Student: The target is a DUF4864 domain-containing protein from Hyphomicrobiales: MQLIARALIALALLLSCSNGPADAQQKTLAPAAVPAQPSLPVTLEQALYLIRSTLLTLNDANRTGNYTVLRDLAAPDFQARNTAADLGLNFLDLRRRNFDLYGAALLPPQFTEAPSLDPRGMLRLAGYIPTQPQQIKFDLVFQIAAGQWRLFGIAIATPEAAPPQPQAQAAAAKPVAPAQKKSP

The starting binder is a nanobody, numbered sequentially rather than by an antibody scheme: QVQLVESGGGLVQAGGSLRLSCAASGRTDFIRITAWFRQAPGKEREFVAAVNRDGSTNYADSVKGRFTISRDNAKNTVFLQMNSLKPEDTAVYYCAAGWGYKLTSDEEDYYYWGQGTQVTVSS

Computed backbone of the complex, before any changes:
Amino acid sequence: MQLIARALIALALLLSCSNGPADAQQKTLAPAAVPAQPSLPVTLEQALYLIRSTLLTLNDANRTGNYTVLRDLAAPDFQARNTAADLGLNFLDLRRRNFDLYGAALLPPQFTEAPSLDPRGMLRLAGYIPTQPQQIKFDLVFQIAAGQWRLFGIAIATPEAAPPQPQAQAAAAKPVAPAQKKSP
Amino acid sequence: QVQLVESGGGLVQAGGSLRLSCAASGRTDFIRITAWFRQAPGKEREFVAAVNRDGSTNYADSVKGRFTISRDNAKNTVFLQMNSLKPEDTAVYYCAAGWGYKLTSDEEDYYYWGQGTQVTVSS
């Protein structure tokens, strides 16, 4: 799997040697060495469908112990790397806790990052479903195969949700991902 | 939102040792497996070693018996102890992290990558 960090490290080493004096003009060149800035590679409606379909398919797999549908809907490379038994082990904690993902059908996902393509052309969707008392935090990767976005990677976590904020229901008009503060 | 930072690289004579560290920060709750890969100039990047959150490990044949990968769960840090270093071990060493439980050598299973640290072994 080719990730952004590999490409960035190689490019950073080369650029630090060659382009010191023209830093203001070279800013556009240095960012251009990263993957092309994506126009949104899918509509927001398609992104919402992919998130909800994936999470609800996982929920049915957790409820039944049968992960073959989740695997078979995924991209060929994901299928080659994961058996249905592997997927059962990956999600065993959710199943043991009877953690229900049905909130993915009922609540709008909140993106923590804009939908984007990675350097391999894979779509990444990251965010959470704001369920209580624990939210459904997700990171999903999709590969285009035969004209369809098919699952390539999936991670789920269930952190404690912040308490509901009555004042913020309308005042926050838009969901705002928490700013990533640089220092703890 | 996961940041991996490698440290501990440097110059060492053949037969010497180095210990690399990979510190993970951010959304580390997704990380199940962590690995080291390396890339020598002009060569393809290759797998070195991996460790699962449960402590199980996998090593490339070329480093078995000389390198040890380990994990400090309290600090979200993974180490690579490299002993009996050879000039052939000269490379940039990359830390990578993934979501699955399997200790794979396939780069496609690692979604987060560090920027790398240079290791140079002189003869």

Where is the site?

Tutor: It spans the target's helical residues R81, D86, L89 and N90, strand residues K137 to D139, V141 and F152 to A157, and loop residues N82, T112, E113 and R120. All structures and outcomes here are computed estimates, not measurements. Each design mutates the template, meaning the best binder so far. The first template is the starting nanobody, which has no reliably predicted placement on the target.

Student: Is K102→T, in the binder's CDR3, an upgrade?

Tutor: No, a predicted downgrade. A long, positive side chain becomes short and neutral, but neither version docks convincingly, so contacts cannot say why that hurts.

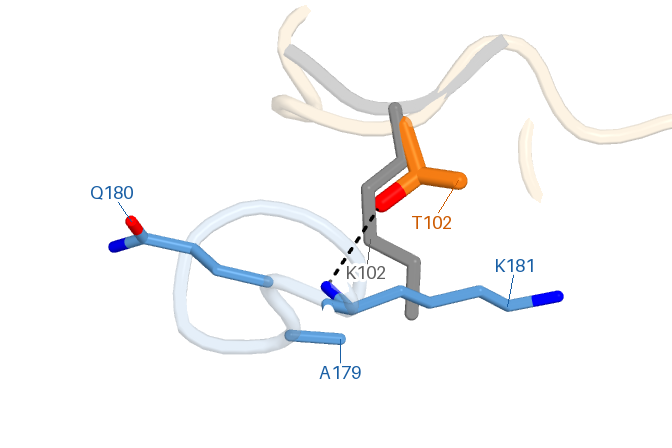
K102→T near target A179, Q180 and K181, with the old binder laid onto the new pose, the old side chain gray, the new one orange and target residues blue. In every panel, a dashed line is a polar contact in that particular model; the text counts only contacts that most of the models share.

Student: Claim: W99→F, also in CDR3, is predicted to bind about as well as the template. True or false?

Tutor: False; it is predicted to bind worse. Phenylalanine stays aromatic but offers less surface, which may matter, though the pose remains uncertain.

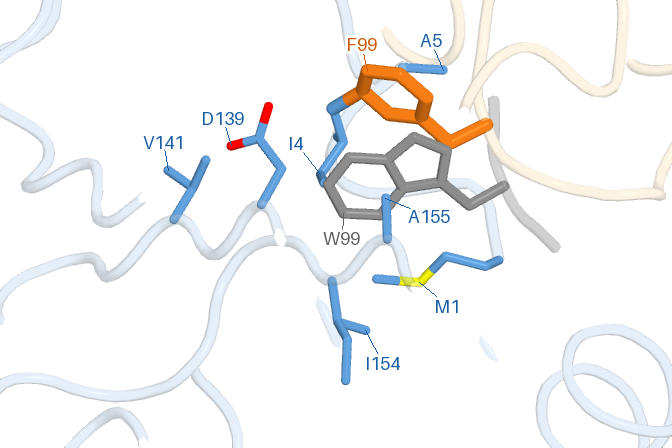
W99→F with target D139, V141, I154 and A155.

Student: For tighter binding, is the CDR3 pair Y110→E and Y112→R worth synthesizing?

Tutor: No, its predicted binding is worse. Two aromatic residues become charged at once, and without a trustworthy pose neither can be singled out.

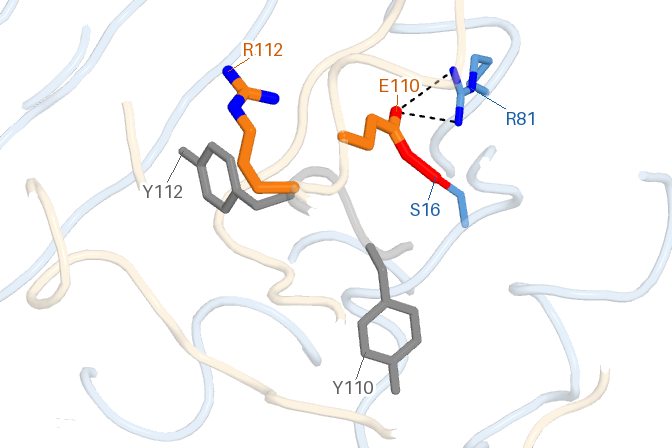
Y110→E and Y112→R with target S16 and R81, the old binder laid onto the new pose.

Student: Does Y101→G in CDR3 strengthen binding?

Tutor: No, predicted binding gets weaker. Glycine removes the ring and loosens the backbone. Either could be costly, but the placement is too uncertain to tell.

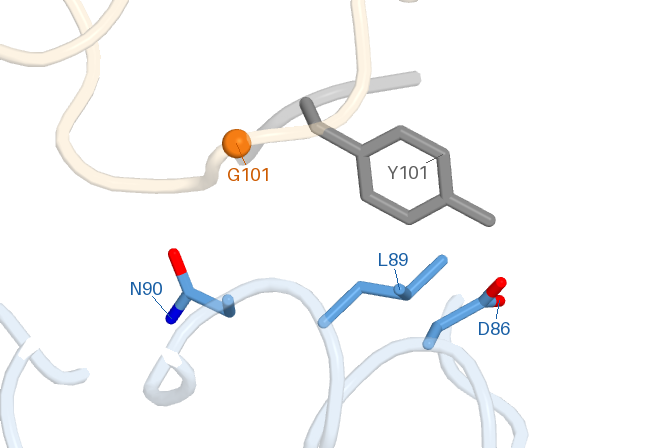
Y101→G with target D86, L89 and N90.

Student: Does D109→S in CDR3 reduce the binder's hold?

Tutor: No, the modelled hold is about the same. Losing this negative charge makes little difference to a binder that is still unsettled, and the template keeps D109.

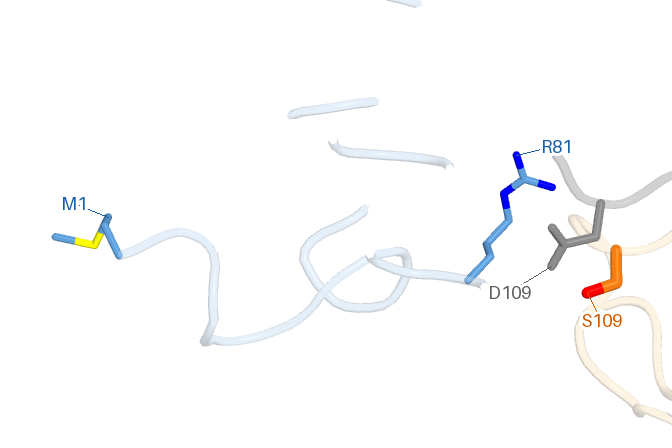
D109→S with target M1 and R81.

Student: Is K102→Y with Y111→M, both in CDR3, an upgrade?

Tutor: No, a computed downgrade, again without dependable contacts. Both replacements of K102 fare poorly, hinting that lysine is useful, although Y111→M could be responsible here.

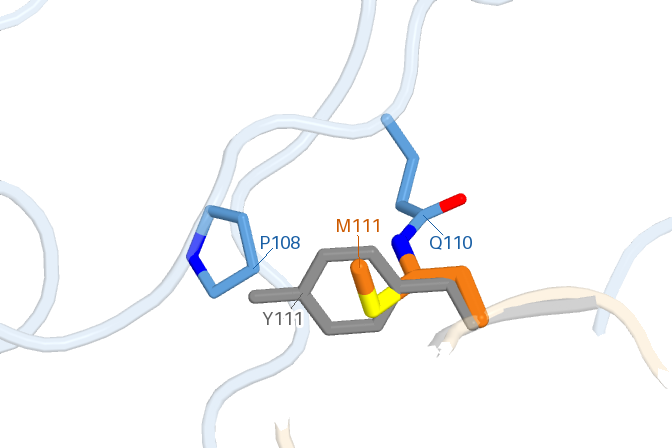
Y111→M with target P108 and Q110, the old binder laid onto the new pose.

Student: Claim: F30→D, in CDR1, leaves predicted binding about equal. True or false?

Tutor: False; binding is expected to worsen. A hydrophobic ring becomes a small acid that is costly to bury, though no firm pose shows whether it is buried.

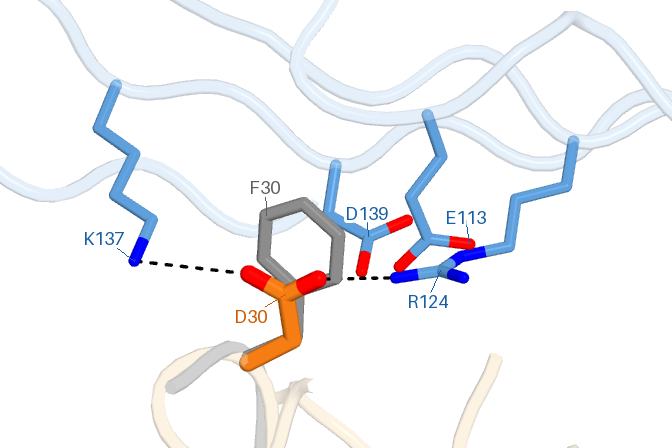
F30→D with target E113, R124, K137 and D139, the old binder laid onto the new pose.

Student: Is F30→L worth making, then?

Tutor: No, it too is predicted to bind worse. Leucine is hydrophobic, so that property alone seems insufficient. The ring's size or flatness may count, but the docking stays ambiguous.

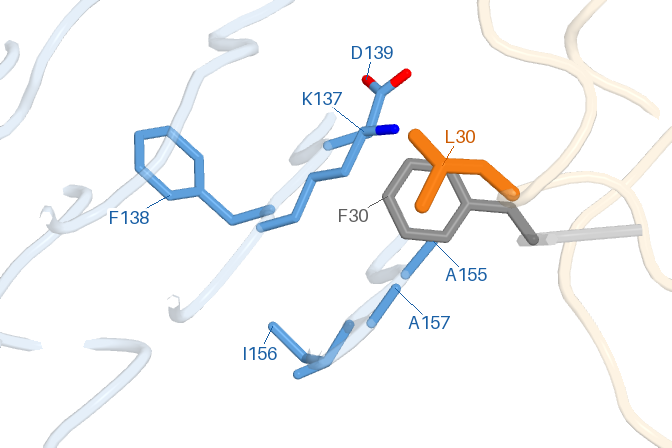
F30→L with target K137, F138, D139 and A155 to A157.

Student: Does W99→T strengthen binding?

Tutor: No, it weakens in the prediction. There are no reliable contacts to compare, but both smaller replacements lose ground, suggesting that this position needs tryptophan's broad ring system.

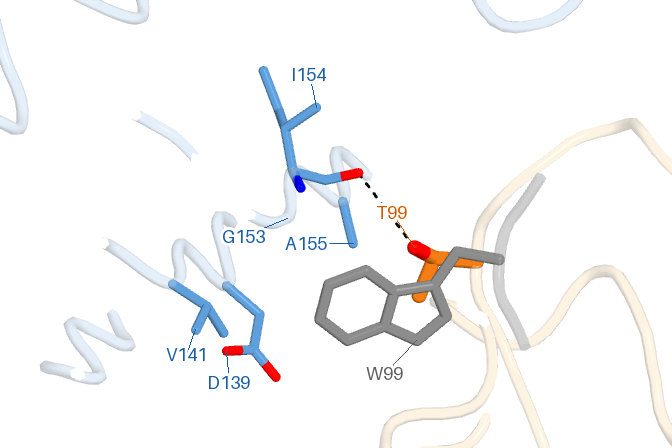
W99→T with target D139, V141 and G153 to A155.

Student: Does D109→T loosen the hold?

Tutor: Yes, the predicted hold is reduced. Serine removes the same charge without a penalty, so threonine's branched shape may be the problem. With the pose unresolved, that is only an inference.

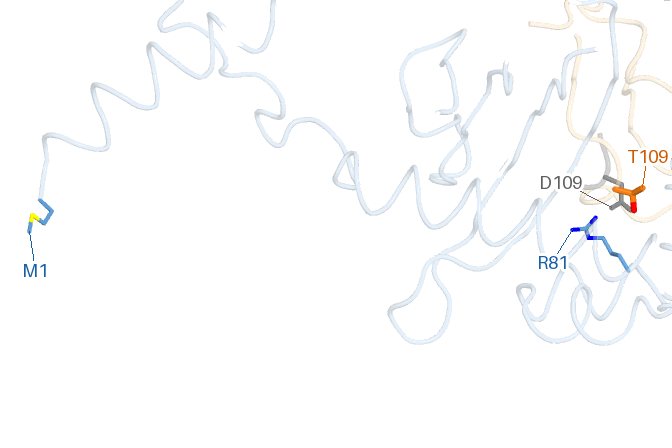
D109→T with target M1 and R81.

Student: Is E108→L in CDR3 an upgrade?

Tutor: Yes, a large predicted upgrade, and it becomes the template. The binder now has a credible pose, with L108 resting against target R81 and F152. A nearby arginine might seem to call for glutamate, but arginine also has a nonpolar stem. Together with the phenylalanine ring, that plausibly makes a better home for leucine than for a charge.

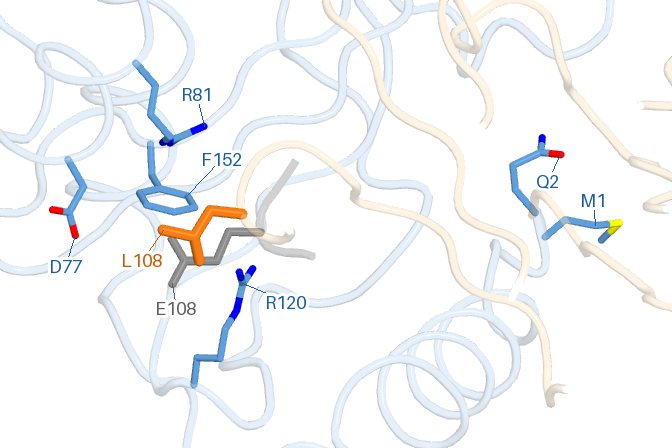
E108→L with target D77, R81, R120 and F152.

Student: Claim: adding G100→F in CDR3 gives about the same predicted binding as this template. True or false?

Tutor: False; it is predicted to bind worse. G100 only grazes target N90, whereas F100 presses against F78, N82, L87, N90 and I154. However, the pose moves: binder R32 gains a hydrogen bond to the target's I156 backbone, while binder Y111 loses its packing against G153. The ring may fit only by displacing the binder, so extra contacts need not mean a better fit. G100 stays.

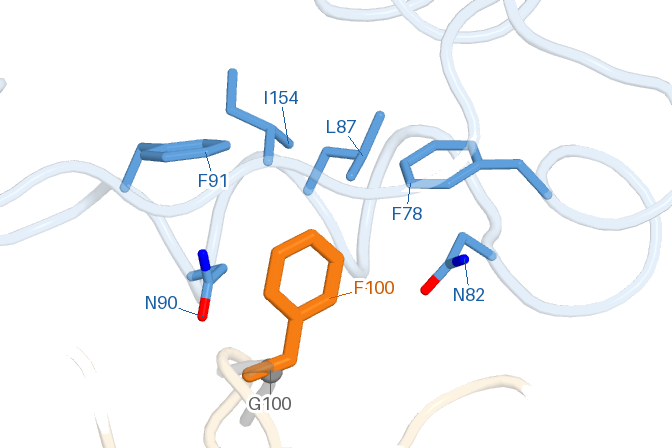
G100→F with target F78, N82, L87, N90, F91 and I154.

Student: Is D29→E in CDR1, together with Y111→F in CDR3, worth synthesizing?

Tutor: Yes, likely worth it: predicted binding improves, and both mutations enter the template. D29 scarcely reaches target K137 and A157, while E29, one carbon longer, forms a salt bridge with K137 and packs against A157. F111 gives up the tyrosine's hydrogen bond to the target's F152 backbone, but keeps the packing against F152 and G153 and adds V141, a hydrophobic neighbour suited to a plain ring. Either mutation, or both, could supply the gain.

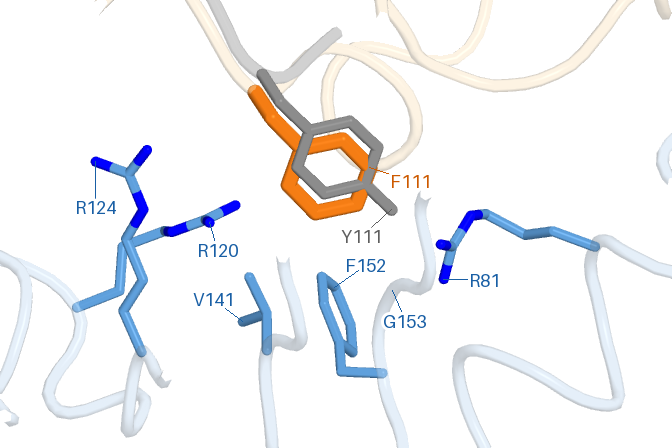
Y111→F with target R81, R120, R124, V141, F152 and G153.

Student: Does R32→K in CDR1 strengthen binding?

Tutor: Yes, modelled binding strengthens, and the template takes K32. The arginine only brushes target I156, whereas the lysine lies against N90. Both are positive, so the slimmer side chain probably just fits better beside the helix.

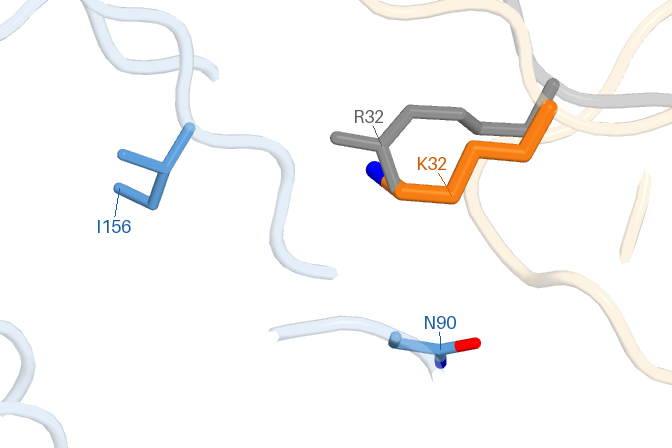
R32→K with target N90 and I156.

Student: Does E29→Y reduce the hold?

Tutor: Yes, the hold is predicted to drop, so E29 stays. Tyrosine packs against target K137 and A157, but the salt bridge is gone. Taken with the shorter aspartate's marginal contact, this suggests the position benefits from both a negative charge and enough reach.

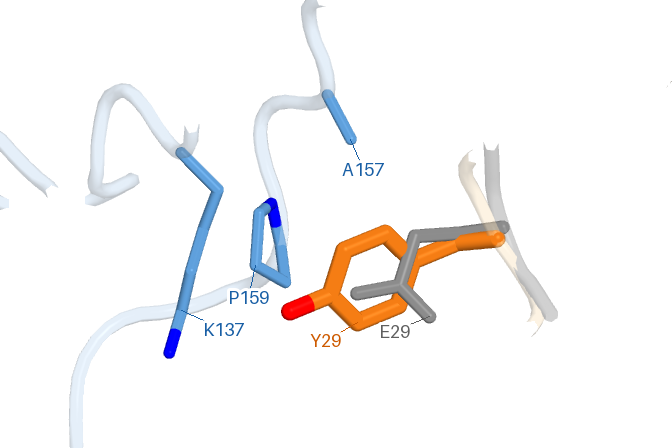
E29→Y with target K137, A157 and P159.

Student: Which design is best overall?

Tutor: The one carrying E108→L, D29→E, Y111→F and R32→K. It has a confidently modelled interface and is predicted to bind far better than the start.

Its sequence is: QVQLVESGGGLVQAGGSLRLSCAASGRTEFIKITAWFRQAPGKEREFVAAVNRDGSTNYADSVKGRFTISRDNAKNTVFLQMNSLKPEDTAVYYCAAGWGYKLTSDELDYFYWGQGTQVTVSS

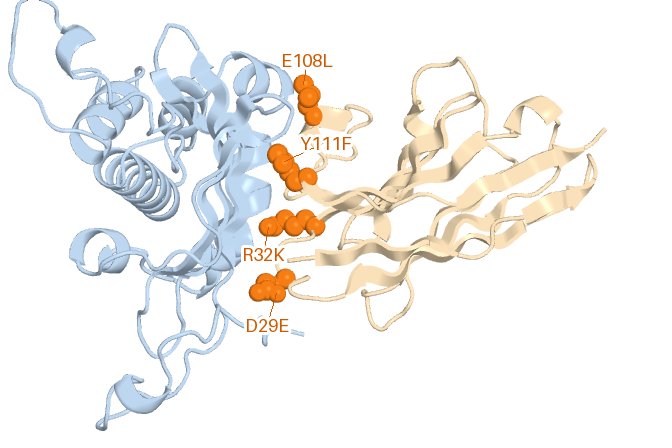
The whole final complex, with the target pale blue, the binder pale orange and side chains that differ from the start as orange spheres.

Student: So what does this target want from a binder?

Tutor: The predictions favor large nonpolar side chains over its strands. Binder F30 covers target K137 to D139 and A155 to A157, and W99 covers D139, V141 and G153 to A155, which may explain why smaller residues fare badly at both positions. F111 continues that cover over V141, F152 and G153, and L108, from the largest single gain, sits against F152 and R81.

The helical side takes a mix of packing and polar partners. Binder Y101 lies against target L89 and N90, with its backbone hydrogen-bonded to N90, which K32 also touches. Binder K102 forms a salt bridge with D86 and a hydrogen bond to the R81 backbone. Target R81 also meets binder D106, hydrogen-bonds to the L108 backbone and pairs with D109, although that aspartate's charge appears dispensable in the starting binder.

Elsewhere, binder Q1 hydrogen-bonds to target E113, and the predictions favor an acid at binder position 29 long enough to reach K137. Binder R27 also lies against that lysine, a close pairing of like charges whose cost is untested.

The predictions argue against shrinking the binder's F30, W99 or Y101, removing the charge at 29 or 102, keeping glutamate at 108, placing threonine at 109, charging 110 and 112 together, or putting a bulky ring at 100.